Student: The target is methyltransferase-like 26 from Xenopus tropicalis: MLVAAAADRNKGPILEVLQQYVDPAAPKVRALEVASGTGQHCAHFAQALPNLHLVPSELDPHSRQSISAYISHWSLSNVEQPRTLDSSKSWETWGFSPNSLHLIICINMIHITEPSCTQGLFKGAGHLLMPGGVLFTYGPYSVNGILTPQSNVDFNISLKRRNPAWGIWDTSDLQNLATTCGMSLERMVDMPANNKCLIFRKK

The starting minibinder is: SADEKMLEFLEELESMNREERKRFVRENLDFLYDYAEEKGYDYLMNFLETADGESGSTGKLFNMFFEDIEEALERILRRLRQ

Folding the sequences together gives this model.
Amino acid sequence: MLVAAAADRNKGPILEVLQQYVDPAAPKVRALEVASGTGQHCAHFAQALPNLHLVPSELDPHSRQSISAYISHWSLSNVEQPRTLDSSKSWETWGFSPNSLHLIICINMIHITEPSCTQGLFKGAGHLLMPGGVLFTYGPYSVNGILTPQSNVDFNISLKRRNPAWGIWDTSDLQNLATTCGMSLERMVDMPANNKCLIFRKK
Amino acid sequence: SADEKMLEFLEELESMNREERKRFVRENLDFLYDYAEEKGYDYLMNFLETADGESGSTGKLFNMFFEDIEEALERILRRLRQ
């Protein structure tokens, strides 16, 4: 099992927001997590939310092995084995039926990936979420063309220096992308470490 | 104090070669997180969060951003030595 200290520190604050979109009275809430990393988030969410049925995913096979180890270690009956998923590939290849998911979760991917992965995430969410379903994202974002604080500005410069395709997205650009996919940005929640949760709702 | 412990950590880091520094930092991420969060060193927090992120299991992101972590730590060291 792989352990990232960052995931241990942010899983609680993220859960506090995420749980607001998982109706405790619903018998089953179906969710896909894109870029599940070590599996620490999906394990934490599944333990806290028994009616959440979670499908984790990762492109990296070592990460998928870690996710499977978390499932086994905690005997998580509400988490499926991780899927191989490249969000830049057509959503038809992801293994889900249209309009079948209540929730899609993506934590710390958007700023550290190719734009095609972000575009694919939103397109997939637009097709796979049922009406009223939610795409839930977490990370750093700029708002209306303004990136704050200075530490996020400097971080964005470093991201682009390491890979010119990487970078912090603006919420207006994500809103425009969401609109083309049949979704709208419903809520922005300020999070510790100058991050945000963004909640996109499918019509 | 947290500053005295951090100064001791940074001075020990200064005496190490490249591979020793990477290992020492990786072994003390929780300490560095606690310090950065307590003192508001958001620049360091950004790199720790990324370097210790979801794919940090292979060390790729840690190695990629290690120079940025070192730069952030150098800024802290200069402030503590004033």

Nothing here is measured in a lab; structures and outcomes alike are computed predictions.

In the first trial, is binding lost with Y43I+N46T+T58H?

Tutor: No, a slight gain is predicted, and all three mutations carry forward. In helix 3, Ile43 rests against target Ser151, whereas tyrosine met Asp154. Thr46 still touches target Phe155 but gives up asparagine's hydrogen bonds to Ser151 and Asn152. In the loop, Thr58 only grazed target Asp60, while His58 lies against His62. That contact may offset the lost bonds, though no mutation is isolated.

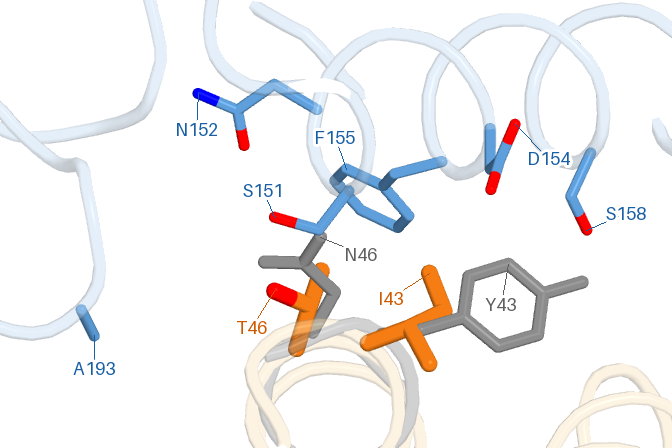
N46T and Y43I near target Ser151, Asn152, Asp154 and Phe155, with old side chains gray, new ones orange and target residues blue. The close-ups each come from a single predicted structure, whose polar contacts are dashed; only those that persist from model to model count as bonds in the text.

Student: Is the D52I+E67W+D68Y variant a stronger or weaker binder than the best design so far?

Tutor: Far weaker by prediction, with no reliable placement on the target. Binder Asp52 hydrogen-bonded to the backbone of target Ala5 and Ala6, and binder Asp68 to Ser158, alongside a salt bridge to Arg162. Replacing these acids with larger, uncharged residues plausibly removes polar anchors.

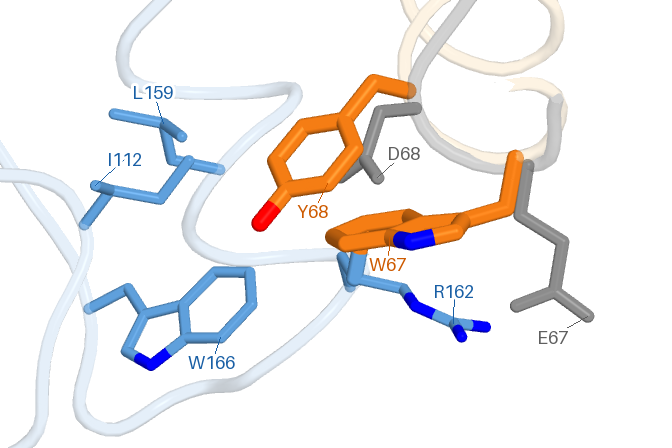
D68Y and E67W with target Ile112, Leu159, Arg162 and Trp166, the old binder overlaid on the new pose.

Student: How would you characterise the impact of F47L on the bound state?

Tutor: The modelled bound state is slightly stabilised, so Leu47 stays. Phenylalanine touched target Phe155 and Ser158; leucine keeps only Phe155, which binder Ile43 now reaches too. A smaller hydrophobic residue may let helix 3 settle better around that ring.

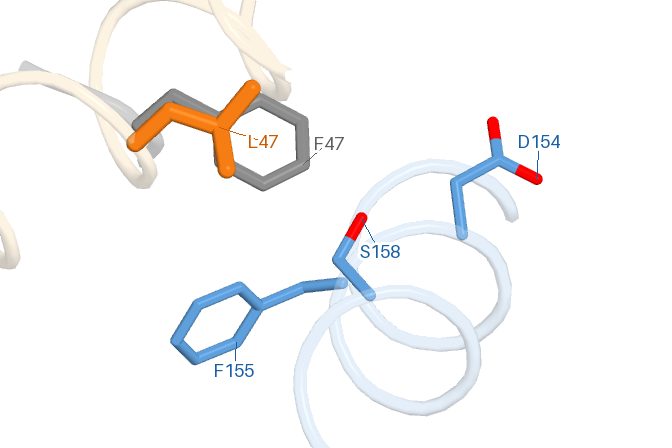
F47L beside target Asp154, Phe155 and Ser158.

Student: Say whether Y33F hurts or helps binding.

Tutor: Neither, as predicted, and Tyr33 is retained. In helix 2, phenylalanine keeps the contact with target Arg9 and adds Ala5 and Ala6, while binder Asp30 and Glu67 lose salt bridges. The hydroxyl seems dispensable.

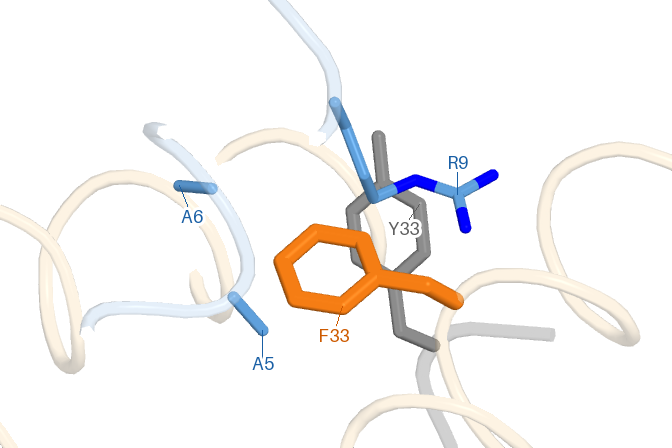
Y33F beside target Ala5, Ala6 and Arg9.

Student: What is your best estimate of whether T50S strengthens, weakens or preserves binding?

Tutor: It weakens it greatly, by this prediction, so Thr50 stays in helix 3. Serine still touches target Phe155, but binder Met64 and Phe65 lose packing against target Arg162 and Trp166, respectively. Threonine's methyl group may help seat the binder, although the contacts hardly explain so large a drop.

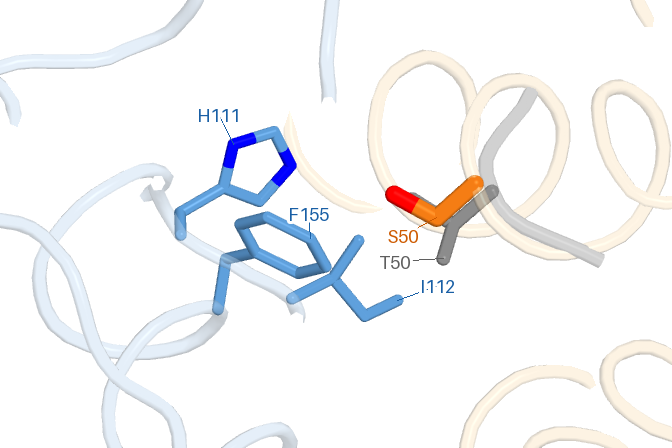
T50S near target His111, Ile112 and Phe155.

Student: If Y33F+I43Y+G53S+F65L were made, would you call the result a stronger or weaker binder?

Tutor: Neither; predicted binding is comparable, and the set is dropped. Tyr43 adds contact with target Ser151 and a hydrogen bond to Ser158, Phe33 again reaches target Ala5 and Ala6, and position 53 remains marginal. In helix 4, Leu65 surrenders nearly all of phenylalanine's packing. Gains and losses may cancel.

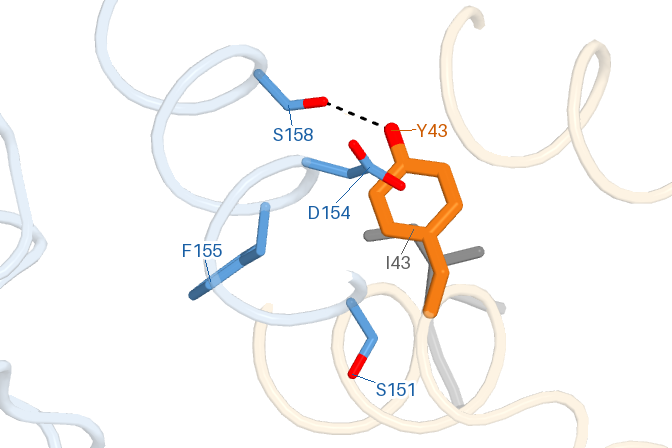
I43Y among target Ser151, Asp154, Phe155 and Ser158.

Student: Is binding lost with F65L alone?

Tutor: Yes, predicted binding declines, so Phe65 remains. Its ring spans target Ile112, Ser158, Leu159, Arg162 and Trp166, whereas leucine merely brushes Arg162. This largely hydrophobic patch appears to need the broader side chain, which suggests the other mutations compensated in the previous trial.

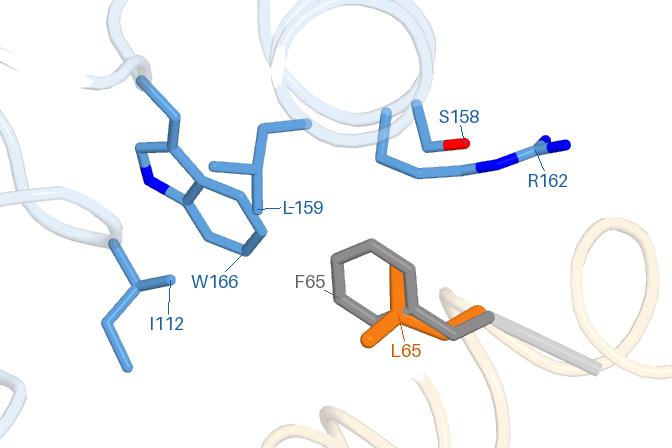
F65L with target Ile112, Ser158, Leu159, Arg162 and Trp166.

Student: Is D52S+G56E+H58Y+D68E stronger or weaker than the best design so far?

Tutor: Much weaker in the prediction, and nothing is kept. Ser52 bonds to the target backbone at Ala6 instead of Ala5, and Glu56 loses glycine's backbone hydrogen bond to target Ser63. Yet Tyr58 still meets target His62, and Glu68 keeps the salt bridges to target Arg161 and Arg162, though not the Ser158 hydrogen bond. These modest shifts reveal no clear culprit.

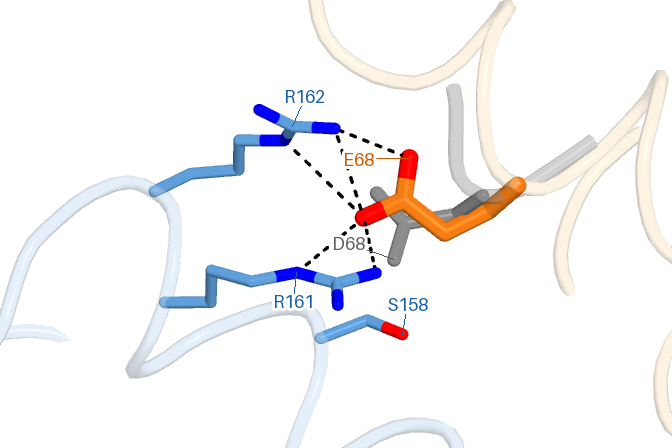
D68E beside target Ser158, Arg161 and Arg162.

Student: What does L29A+I43Y+M45I+T46Q do to the bound state?

Tutor: It is predicted to be stabilised, making this the best design so far. Tyr43 keeps isoleucine's contacts with target Asp154 and Phe155, adds Ser151 and hydrogen-bonds to Ser158. The longer Gln46 forms hydrogen bonds to target Asn152 and Asn195. Ala29 and Ile45 only skim the target. Tyrosine's ring and hydroxyl may suit this mixed surface, but the credit belongs to the set.

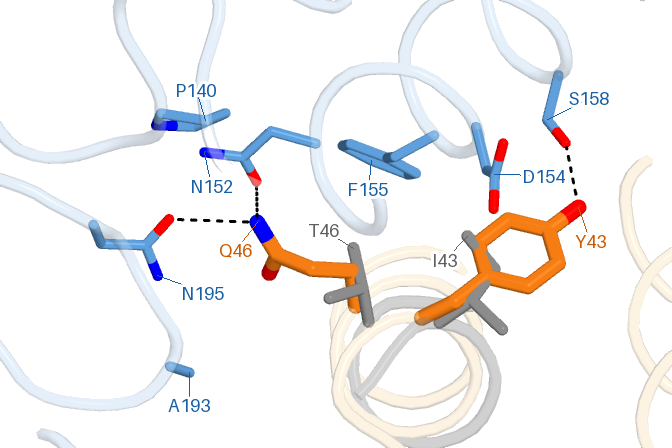
I43Y and T46Q near target Asn152, Asp154, Phe155, Ser158 and Asn195.

Student: Does E14F hurt or help binding?

Tutor: Neither, according to the prediction, so Glu14 stays. This helix 1 position makes no consistent target contact with either side chain, which probably explains the indifference.

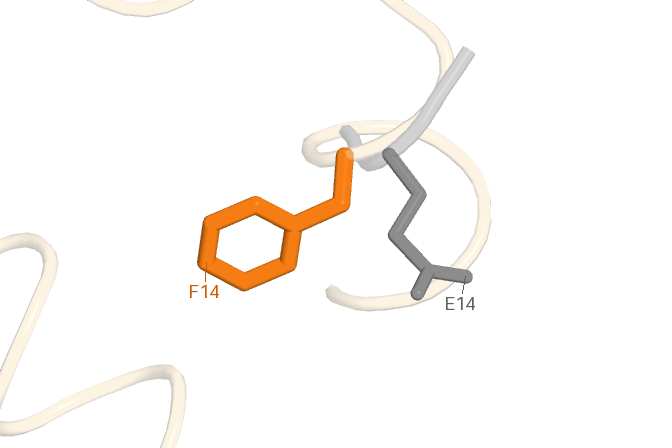
E14F, with no target residue near enough to draw.

Student: Would you estimate that D52I+H58D+D68S strengthens, weakens or preserves binding?

Tutor: Weakens, by the computed estimate, so it is set aside. Ile52 cannot make aspartate's side-chain hydrogen bonds to the backbone of target Ala5 and Ala6. Asp58 loses target His62 and brings negative charge near Asp60. Ser68 hydrogen-bonds to target Ser158, Arg161 and Arg162 but cannot form salt bridges. Any of these could contribute.

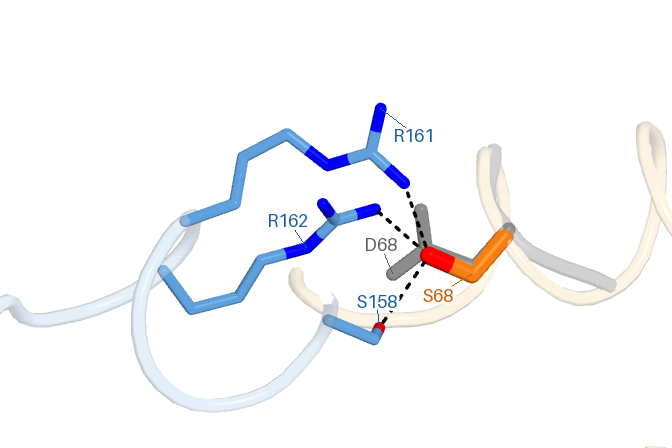
D68S beside target Ser158, Arg161 and Arg162.

Student: Would T50W+G56N+D68Q give a stronger or weaker binder?

Tutor: A far weaker one is predicted, with no dependable bound arrangement, and it is discarded. Tryptophan may be too bulky where Thr50 met target Phe155, and Gln68 lacks the charge that paired with the target's arginines. Gly56 made only glancing contact. Without a trustworthy pose, the causes remain guesses.

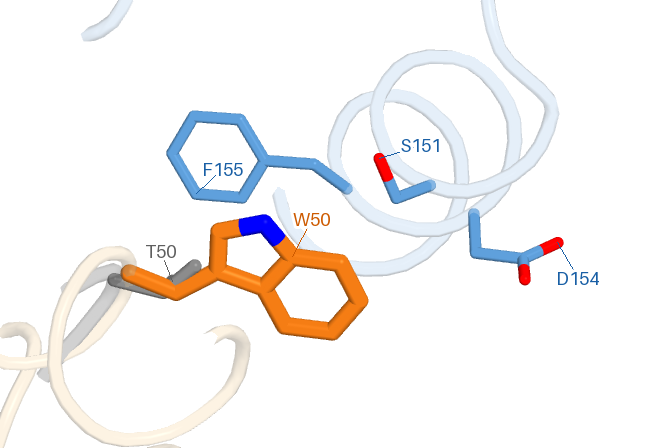
T50W with target Ser151, Asp154 and Phe155, the old binder overlaid on the new pose.

Student: Is binding lost with Q46S?

Tutor: No, predicted binding improves, and Ser46 is adopted. It stays against target Phe155 while losing glutamine's hydrogen bonds to Asn152 and Asn195, so the contacts do not explain the gain. Perhaps a short side chain fits with less strain and costs less to immobilise.

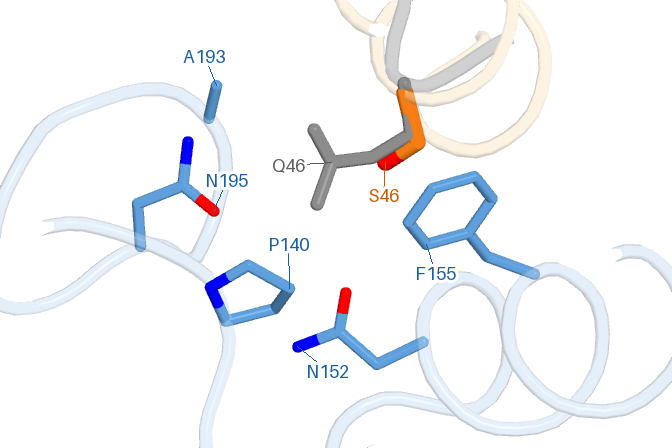
Q46S near target Asn152, Phe155 and Asn195.

Student: Is Y33F+H58G+F65L stronger or weaker than the best design so far?

Tutor: Far weaker as modelled, with no convincing docking, so none carries forward. Glycine removes the histidine that touched target His62 and hydrogen-bonded to Asp60, and may loosen the loop. F65L was unfavorable alone and Y33F neutral. That pair was tolerated earlier, but in a different background, so H58G is only a suspect.

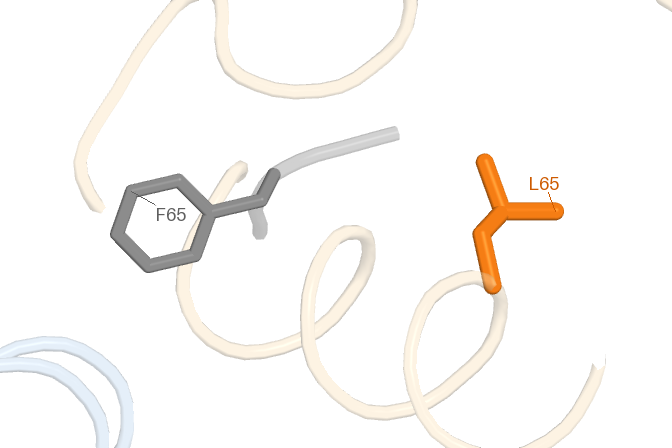
F65L, the old binder overlaid on the new pose, with no target residue near enough to draw.

Student: How does S55L affect the bound state?

Tutor: It is essentially unaltered in the prediction, and Ser55 stays. This loop serine grazed target Thr38; leucine lightly brushes Leu2, Asp60, His62 and Ser63 instead. Binder Glu54 gains packing while Leu47 and His58 lose some, perhaps an even trade.

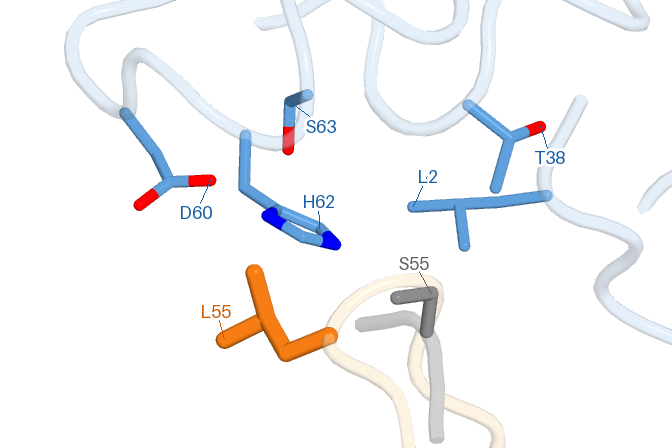
S55L near target Leu2, Thr38, Asp60, His62 and Ser63.

Student: Which design is best overall?

Tutor: The one from the Q46S trial, predicted to bind far better than the start, with a confidently modelled interface. It differs from the start by L29A+M45I+N46S+F47L+T58H, position 43 having returned to tyrosine: SADEKMLEFLEELESMNREERKRFVRENADFLYDYAEEKGYDYLISLLETADGESGSHGKLFNMFFEDIEEALERILRRLRQ

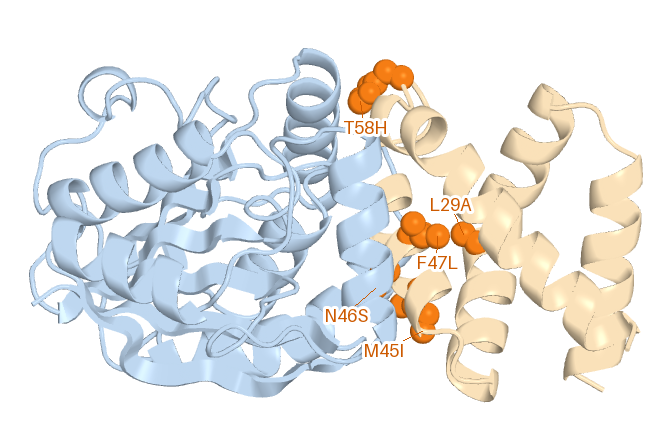
The final complex, with the target pale blue, the binder pale orange and side chains that differ from the start as orange spheres.

Student: What does this target want from a binder?

Tutor: The predictions favor a compact fit around target Phe155: a small Ser46, an aliphatic Leu47 and Thr50 with its methyl intact. They also favor aromatic Phe65 against target Ile112, Leu159 and Trp166. Single mutations support each choice.

Combined mutations suggest keeping Tyr43 near target Ser158, His58 beside target Asp60 and His62, Asp52 at the backbone of target Ala5 and Ala6, and Asp68 facing target Arg161 and Arg162.

Binder position 33 accepts tyrosine or phenylalanine against target Arg9. Binder Asp30, Asp34 and Glu37 pair with that arginine, and binder Glu49 hydrogen-bonds to target asparagines, though these acids are never varied.

The predictions argue against shrinking binder positions 50 or 65 and, less certainly, against bulk at 50, an acid or glycine at 58, and removing the charges at 52 and 68. As position 46 shows, they do not always reward extra hydrogen bonds.